Side-chain substitutions in a nanobody against a BlaI/MecI/CopY regulator

The target was a transcriptional regulator of the BlaI/MecI/CopY family from Bacillota, and the binder was a 115-residue nanobody.

Target sequence: MNHSIKRLPDGEFAILKIIWHLPNPTTSAQIMEKLGEDNHWKPQTLLTVLARLTEKGFLESVRKGRERQYTALISEEEYLEVETSDFLKRYSGHSMGGFVKTLFSSNSFSENELDELRNLLNQKE

Starting nanobody sequence: QLQLVESGGGLVQAGGSMRLSCAASRNFPLLRMGWHRQAPGKQRELVARIVGDIIRYADSVKGRFTISRDNTKNTVYLQMNSLKVEDTAVYYCAAWPSEEGELYWGQGTQVTVSS

Modelled complex:
Amino acid sequence: MNHSIKRLPDGEFAILKIIWHLPNPTTSAQIMEKLGEDNHWKPQTLLTVLARLTEKGFLESVRKGRERQYTALISEEEYLEVETSDFLKRYSGHSMGGFVKTLFSSNSFSENELDELRNLLNQKE
Amino acid sequence: QLQLVESGGGLVQAGGSMRLSCAASRNFPLLRMGWHRQAPGKQRELVARIVGDIIRYADSVKGRFTISRDNTKNTVYLQMNSLKVEDTAVYYCAAWPSEEGELYWGQGTQVTVSS
Repeated sequence: MNHSIKRLPDGEFAILKIIWHLPNPTTSAQIMEKLGEDNHWKPQTLLTVLARLTEKGFLESVRKGRERQYTALISEEEYLEVETSDFLKRYSGHSMGGFVKTLFSSNSFSENELDELRNLLNQKE
Repeated sequence: QLQLVESGGGLVQAGGSMRLSCAASRNFPLLRMGWHRQAPGKQRELVARIVGDIIRYADSVKGRFTISRDNTKNTVYLQMNSLKVEDTAVYYCAAWPSEEGELYWGQGTQVTVSS
């Protein structure tokens, strides 16, 4: 391996994923509500994660009145496209066909996902 | 620390052209670079991105904007042609080095397109 890849810790990614599916801007209260009743997040822990995501450039934070509002600075689509590109760069020398065969061998696709993939491939020039 | 410095913004008439520059403080070929923009009251959105040899444009700018880079100057460019009033925004350079867990943003440069 010729390079290191730093990814978001699982907890930070989980919160960012929730933010992508909430209206922008959002608040810690709205994120806690989306996490639901079976979450084990303490509000202070969530605030710490939000501060880290902001420091890392994934969120913008603005105080309005008593609460901070958070906005994701990149979309989920952008994040995933960049991560996919990193994966392909790391495994340069592998064919795309070989990569897809590995995914099929791992049983990574549901039937719905296979249908989506077929549709995307049919759209490609 | 990676630092990004944008330049080239300003006022331009609709139908005109403008070129933005973003100079990076480190070796550019190891960087994932792009341009985003934020209009007043709107969310920041992707305009164009280079990762390795792959280039992506937002649908709203395809055919009008071109992203490129000059590795000898550690600089990425955004050539904007056929500008429209709706292209008015603060344009931000972004970089996401693979060896770091941070997404870096420049300070932003204002582009204003008048009718």

The site on the target combined an acidic helix bearing E77, E78, E81 and D86, a hydrophobic patch formed by F58, I74, Y79 and V82, and loops including the N-terminal segment. Residues are numbered sequentially along each chain, not by an antibody scheme.

Nothing was measured in a laboratory: every structure and outcome was a computer prediction. Each round altered the template, meaning the best design so far, and only an improvement replaced it.

1. W96D put aspartate in place of a CDR3 tryptophan that lay against target F58, I74, Y79 and V82. With W96D installed, the nanobody was predicted to be a far inferior binder. No reliable binding arrangement emerged. A small, charged side chain was probably ill suited to covering this hydrophobic patch.

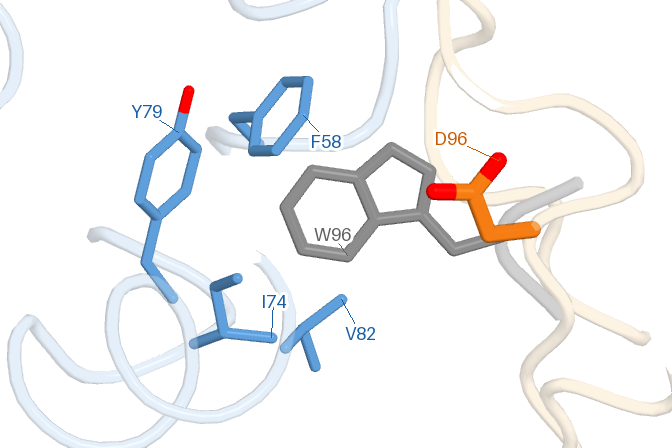
W96D overlaid on the template's pose, with the old side chain gray, the new one orange, and target F58, I74, Y79 and V82 blue. Only one of the repeated predictions is pictured each time, with dashes for its possible hydrogen bonds; only those that persist from model to model count as bonds in the text.

2. R49L replaced a CDR2 arginine that formed a salt bridge with target E81 and touched V82. The model indicated severely impaired binding, and it could not place the nanobody with confidence. Leucine offered nonpolar surface but no charge, suggesting that pairing with the acidic helix mattered here.

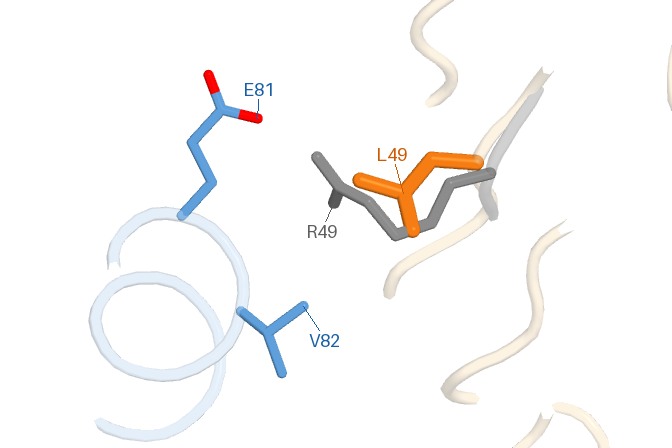
R49L overlaid on the template's pose, beside target E81 and V82.

3. R56L exchanged another CDR2 arginine, which paired with target E77 and E81. For this variant, the predicted affinity declined. Its position on the target was uncertain, but the loss of a positive charge facing the glutamates was a plausible cause.

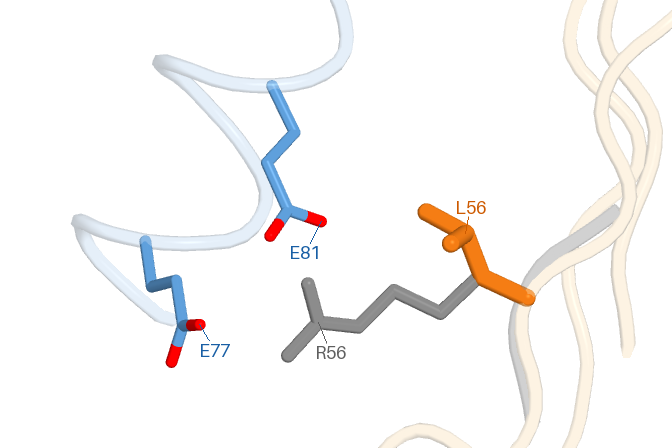
R56L overlaid on the template's pose, beside target E77 and E81.

4. R32Y changed a CDR1 arginine that touched target V82 and formed a salt bridge with D86. All told, the variant was predicted to bind far more strongly, and it became the template. Y32 still met target V82 and now hydrogen-bonded to E78. Binder L31 also settled against target V82 and D86, and binder R49 reached target E77. Tyrosine may have suited this mixed surface by offering a ring to the valine and a hydroxyl to the glutamate.

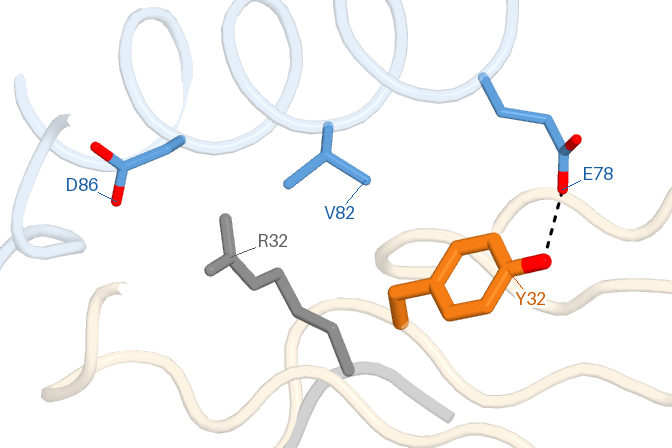
R32Y with target E78, V82 and D86.

5. S98T added a methyl group to a CDR3 serine whose backbone hydrogen-bonded to that of target I5. With threonine installed, the nanobody was expected to be a roughly equivalent binder. T98 only grazed target S4, so the original backbone bond seemed dispensable.

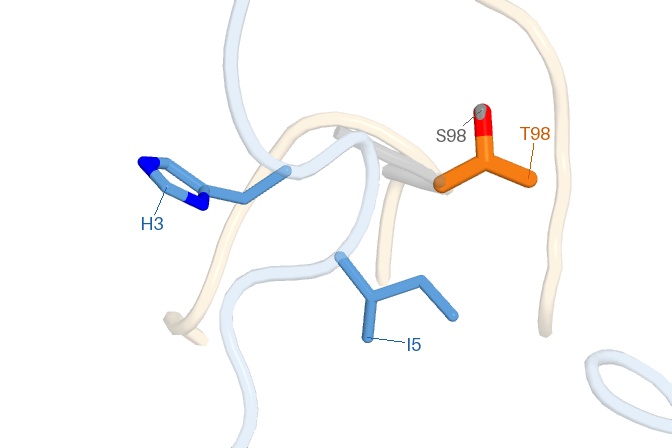
S98T with target H3 and I5.

6. W96V and E99W were made together in CDR3, where W96 covered target F58, Y79 and V82, and binder E99 touched target H3. Modelled binding was greatly impaired, and no dependable pose was found. Valine was probably too small to replace the indole ring, although a cost from E99W could not be excluded.

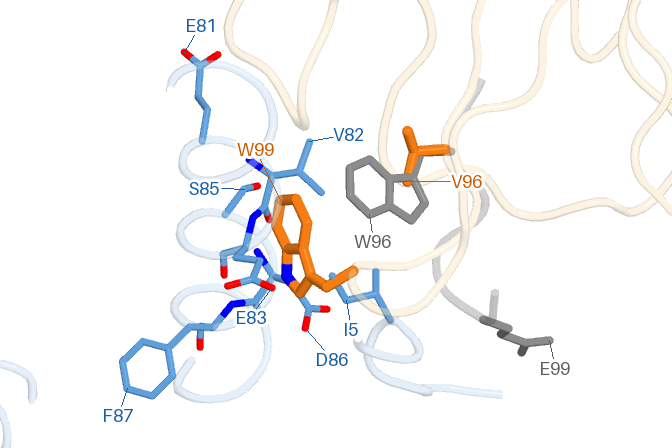
W96V and E99W overlaid on the template's pose, with target I5, E81, V82, E83, S85, D86 and F87.

7. L31P was combined with R49K. The leucine had touched target I5, V82 and D86, while the arginine paired with target E77 and E81 and leaned on E78. For this variant, the computed affinity fell. Of those target partners, proline kept only I5 and lysine only E81, although CDR3 gained backbone bonds to target S4 and K6. Either substitution could have loosened the hold on the helix.

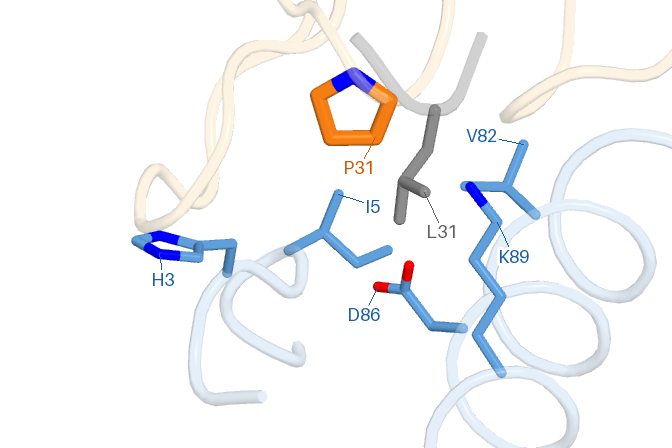
L31P with target H3, I5, V82, D86 and K89.

8. R49K was next paired with W96I, altering the arginine that bridged target E77 and E81 and the tryptophan on target F58, Y79 and V82. Overall, the variant was predicted to bind far more weakly. The nanobody shifted: its I96 met target G57, its K49 bonded to target E78 and the L73 backbone, and its Y32 lost target E78 and V82. Removing the large ring may have unseated it, but the substitutions' effects were not separable.

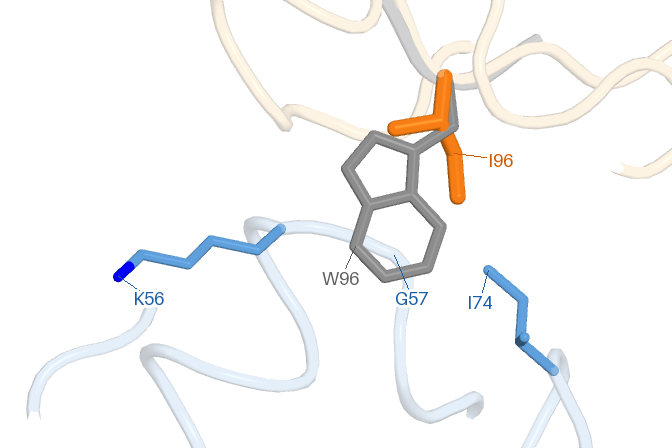
W96I with target K56, G57 and I74, the template overlaid on the variant's pose.

9. E99D shortened the CDR3 glutamate that rested on target H3. With aspartate in place, the nanobody was predicted to be a comparable binder. D99 merely brushed target H3, S4 and K6, implying that the longer side chain had contributed little.

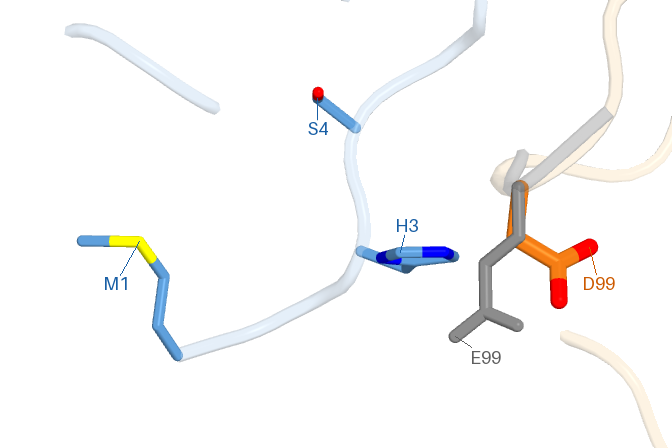
E99D with target M1, H3 and S4.

10. L103E replaced a CDR3 leucine that nestled against target G57, F58 and I74 and shared a backbone hydrogen bond with target K56. The model reported sharply impaired binding. It gave no trustworthy arrangement of the complex, probably because a carboxylate is costly to bury against nonpolar residues.

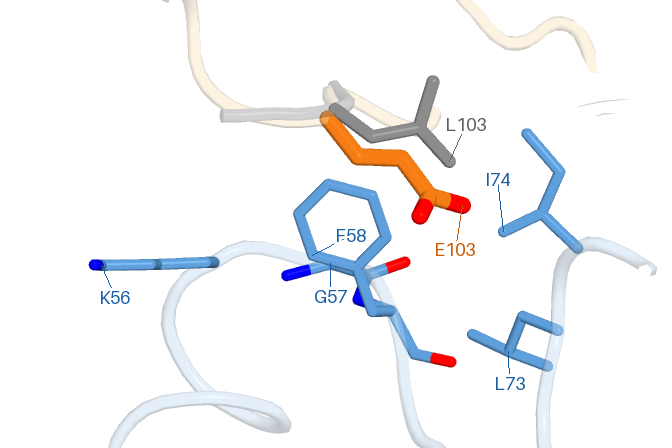
L103E overlaid on the template's pose, with target K56, G57, F58, L73 and I74.

11. W96S substituted serine for the tryptophan lying on target F58, Y79 and V82. For this variant, the predicted affinity dropped steeply, and the binding mode was unresolved. Because serine is neutral, the result suggested that losing the broad hydrophobic surface was damaging even without an added charge.

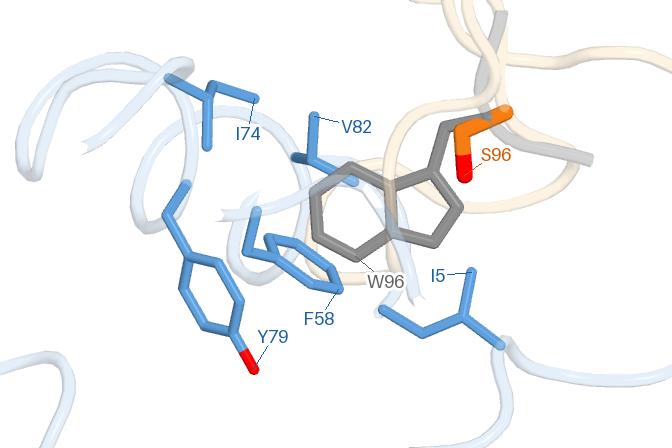
W96S overlaid on the template's pose, with target I5, F58, I74, Y79 and V82.

12. S98F put an aromatic ring on the residue that shared a backbone bond with target I5. On balance, the variant was expected to bind much as the template did. F98 lay against target H3, S4 and K89, while binder E99 and E100 made backbone bonds to target S4 and K6, respectively. The contacts did not explain why these additions brought no clear gain.

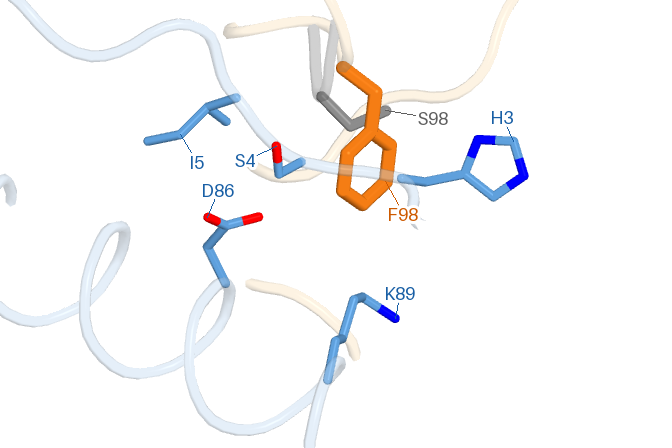
S98F with target H3, S4, I5, D86 and K89.

13. V51I enlarged a CDR2 valine that touched target E81 and V82. With V51I installed, the nanobody was modelled as an essentially equivalent binder. Isoleucine kept the same partners, although binder R49 lost contact with target E77 and E78. The extra carbon was apparently accommodated without net benefit.

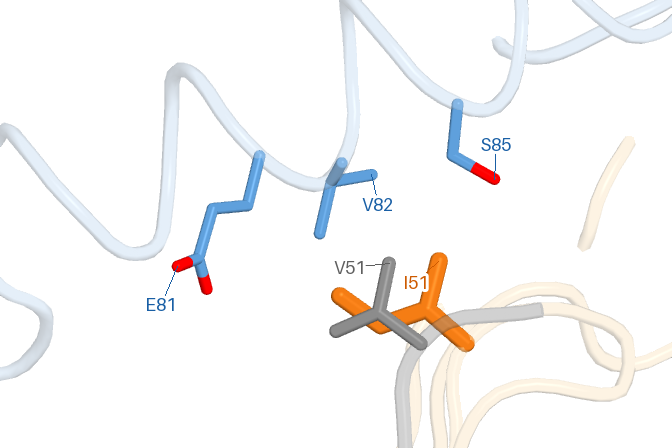
V51I with target E81, V82 and S85.

14. L31Y and Y32R changed adjacent CDR1 residues. The leucine had contacted target I5, V82 and D86, and the tyrosine target E78 and V82. The model indicated largely unaltered binding. Y31 met target H3, while R32 paired with target D86, touched I5 and bonded to the H3 backbone. Binder R49 switched from target E77 to E78. Given round 4, these rearrangements may have compensated for losing Y32, making the preference at position 32 dependent on its neighbour.

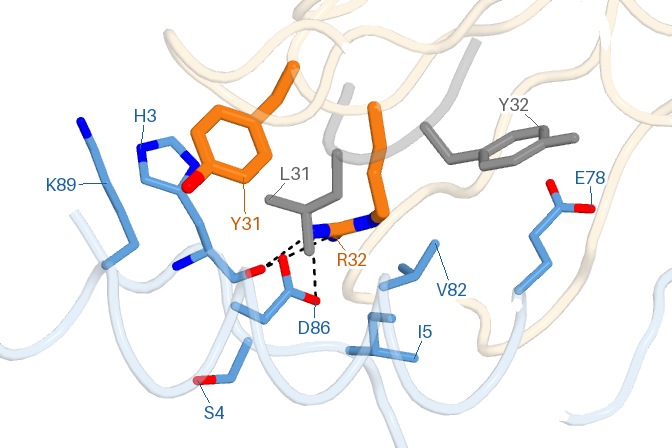
L31Y and Y32R with target H3, S4, I5, E78, V82, D86 and K89.

15. S98Y and E102V replaced the serine backbone-bonded to target I5 and a CDR3 glutamate resting on target K56. For this variant, the predicted affinity improved, and both substitutions entered the template. Y98 touched target H3 and S4 and hydrogen-bonded to K89, while V102 stayed on target K56. Binder P29 and E99 also gained contacts with the target's N-terminal segment. Since phenylalanine at 98 had made little difference, the tyrosine hydroxyl, the valine or both may have helped.

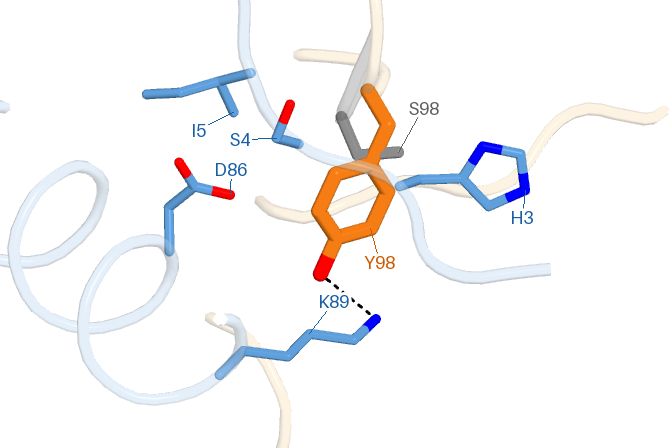
S98Y with target H3, S4, I5, D86 and K89.

16. L31V shortened the leucine that contacted target I5, V82 and D86. All told, the variant was predicted to bind more strongly, and it became the template. V31 retained target I5 and V82. Binder Y32 now pressed against target E78, and binder Y98 against target I5 and K89, although binder E99 lost its hydrogen bond to target H3. The smaller side chain may have let the tyrosines settle closer.

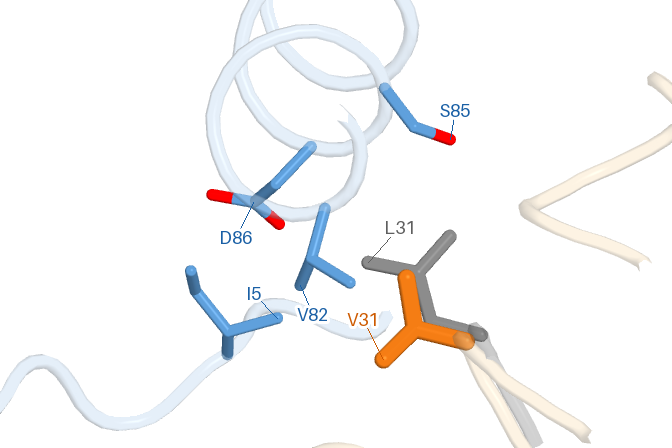
L31V with target I5, V82, S85 and D86.

17. V51L lengthened the valine beside target E81 and V82. With leucine installed, the nanobody was expected to be a similar binder. L51 additionally reached target S85, but binder Y32, R49 and R56 gave up some contact with the acidic helix. The gains and losses perhaps cancelled.

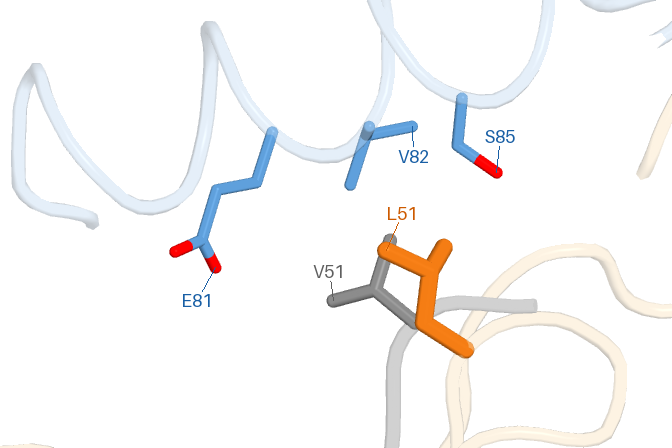
V51L with target E81, V82 and S85.

18. Y32W was combined with G101Y. The tyrosine had hydrogen-bonded to target E78 and touched V82, whereas the CDR3 glycine only skimmed target K6, L8, K56 and F58. Computed binding was heavily impaired. W32 kept only target V82, while Y101 lay along target I5, K6, R7, L8 and Y79 and bonded to the K6 backbone. Binder P29, V31 and R49 all lost contacts. The missing hydroxyl at 32 or the new bulk at 101 could have been responsible.

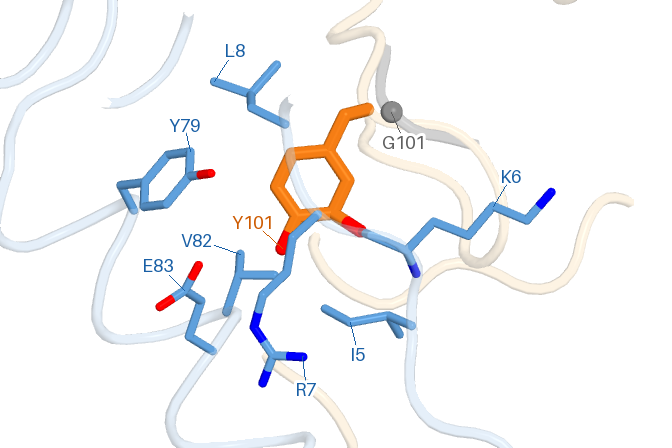
G101Y with target I5, K6, R7, L8, Y79, V82 and E83.

19. L103V shortened the leucine that lay against target G57, F58 and I74 and was backbone-bonded to K56. For this variant, the predicted affinity declined. Valine kept the same partners, so the local contacts did not explain the result. Elsewhere, binder R44 and R49 gained contacts while P29, V31 and R56 lost some, hinting that the shorter side chain subtly changed how the nanobody sat.

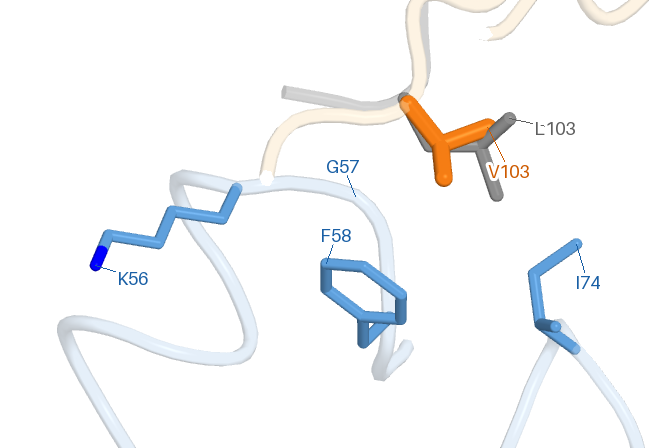
L103V with target K56, G57, F58 and I74.

The best design was the template from round 16, carrying L31V, R32Y, S98Y and E102V. It was predicted to bind far better than the starting nanobody, and its interface was modelled with confidence.

Final nanobody sequence: QLQLVESGGGLVQAGGSMRLSCAASRNFPLVYMGWHRQAPGKQRELVARIVGDIIRYADSVKGRFTISRDNTKNTVYLQMNSLKVEDTAVYYCAAWPYEEGVLYWGQGTQVTVSS

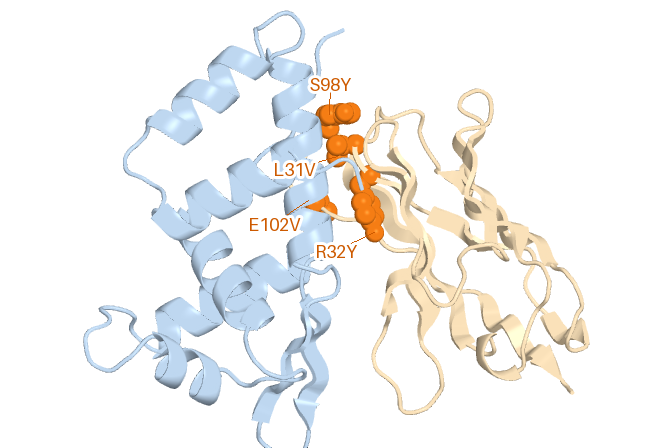
The whole final complex, with the target pale blue, the nanobody pale orange, and side chains that differ from the start as orange spheres.

The predictions favored a binder that covered the target's hydrophobic patch with a large aromatic residue, W96, and an aliphatic one, L103, while facing the acidic helix with arginines at 49 and 56. In CDR1 they favored a compact valine at 31 beside a tyrosine at 32 that could reach both target E78 and V82, although Y31 with R32 had matched L31 with Y32. Binder Y98 and V102 were favored as a pair, meeting the target's N-terminal segment and K56, respectively. Binder positions 51 and 99 tolerated conservative changes.

The predictions argued against small or charged residues at binder position 96, glutamate or valine at 103, and leucine at 49 or 56. P31, W32, K49, W99 and Y101 appeared only in unfavorable double substitutions, so their individual costs remained unknown. Added contacts did not reliably improve predicted binding, and the favored designs kept both the hydrophobic patch and the acidic helix engaged.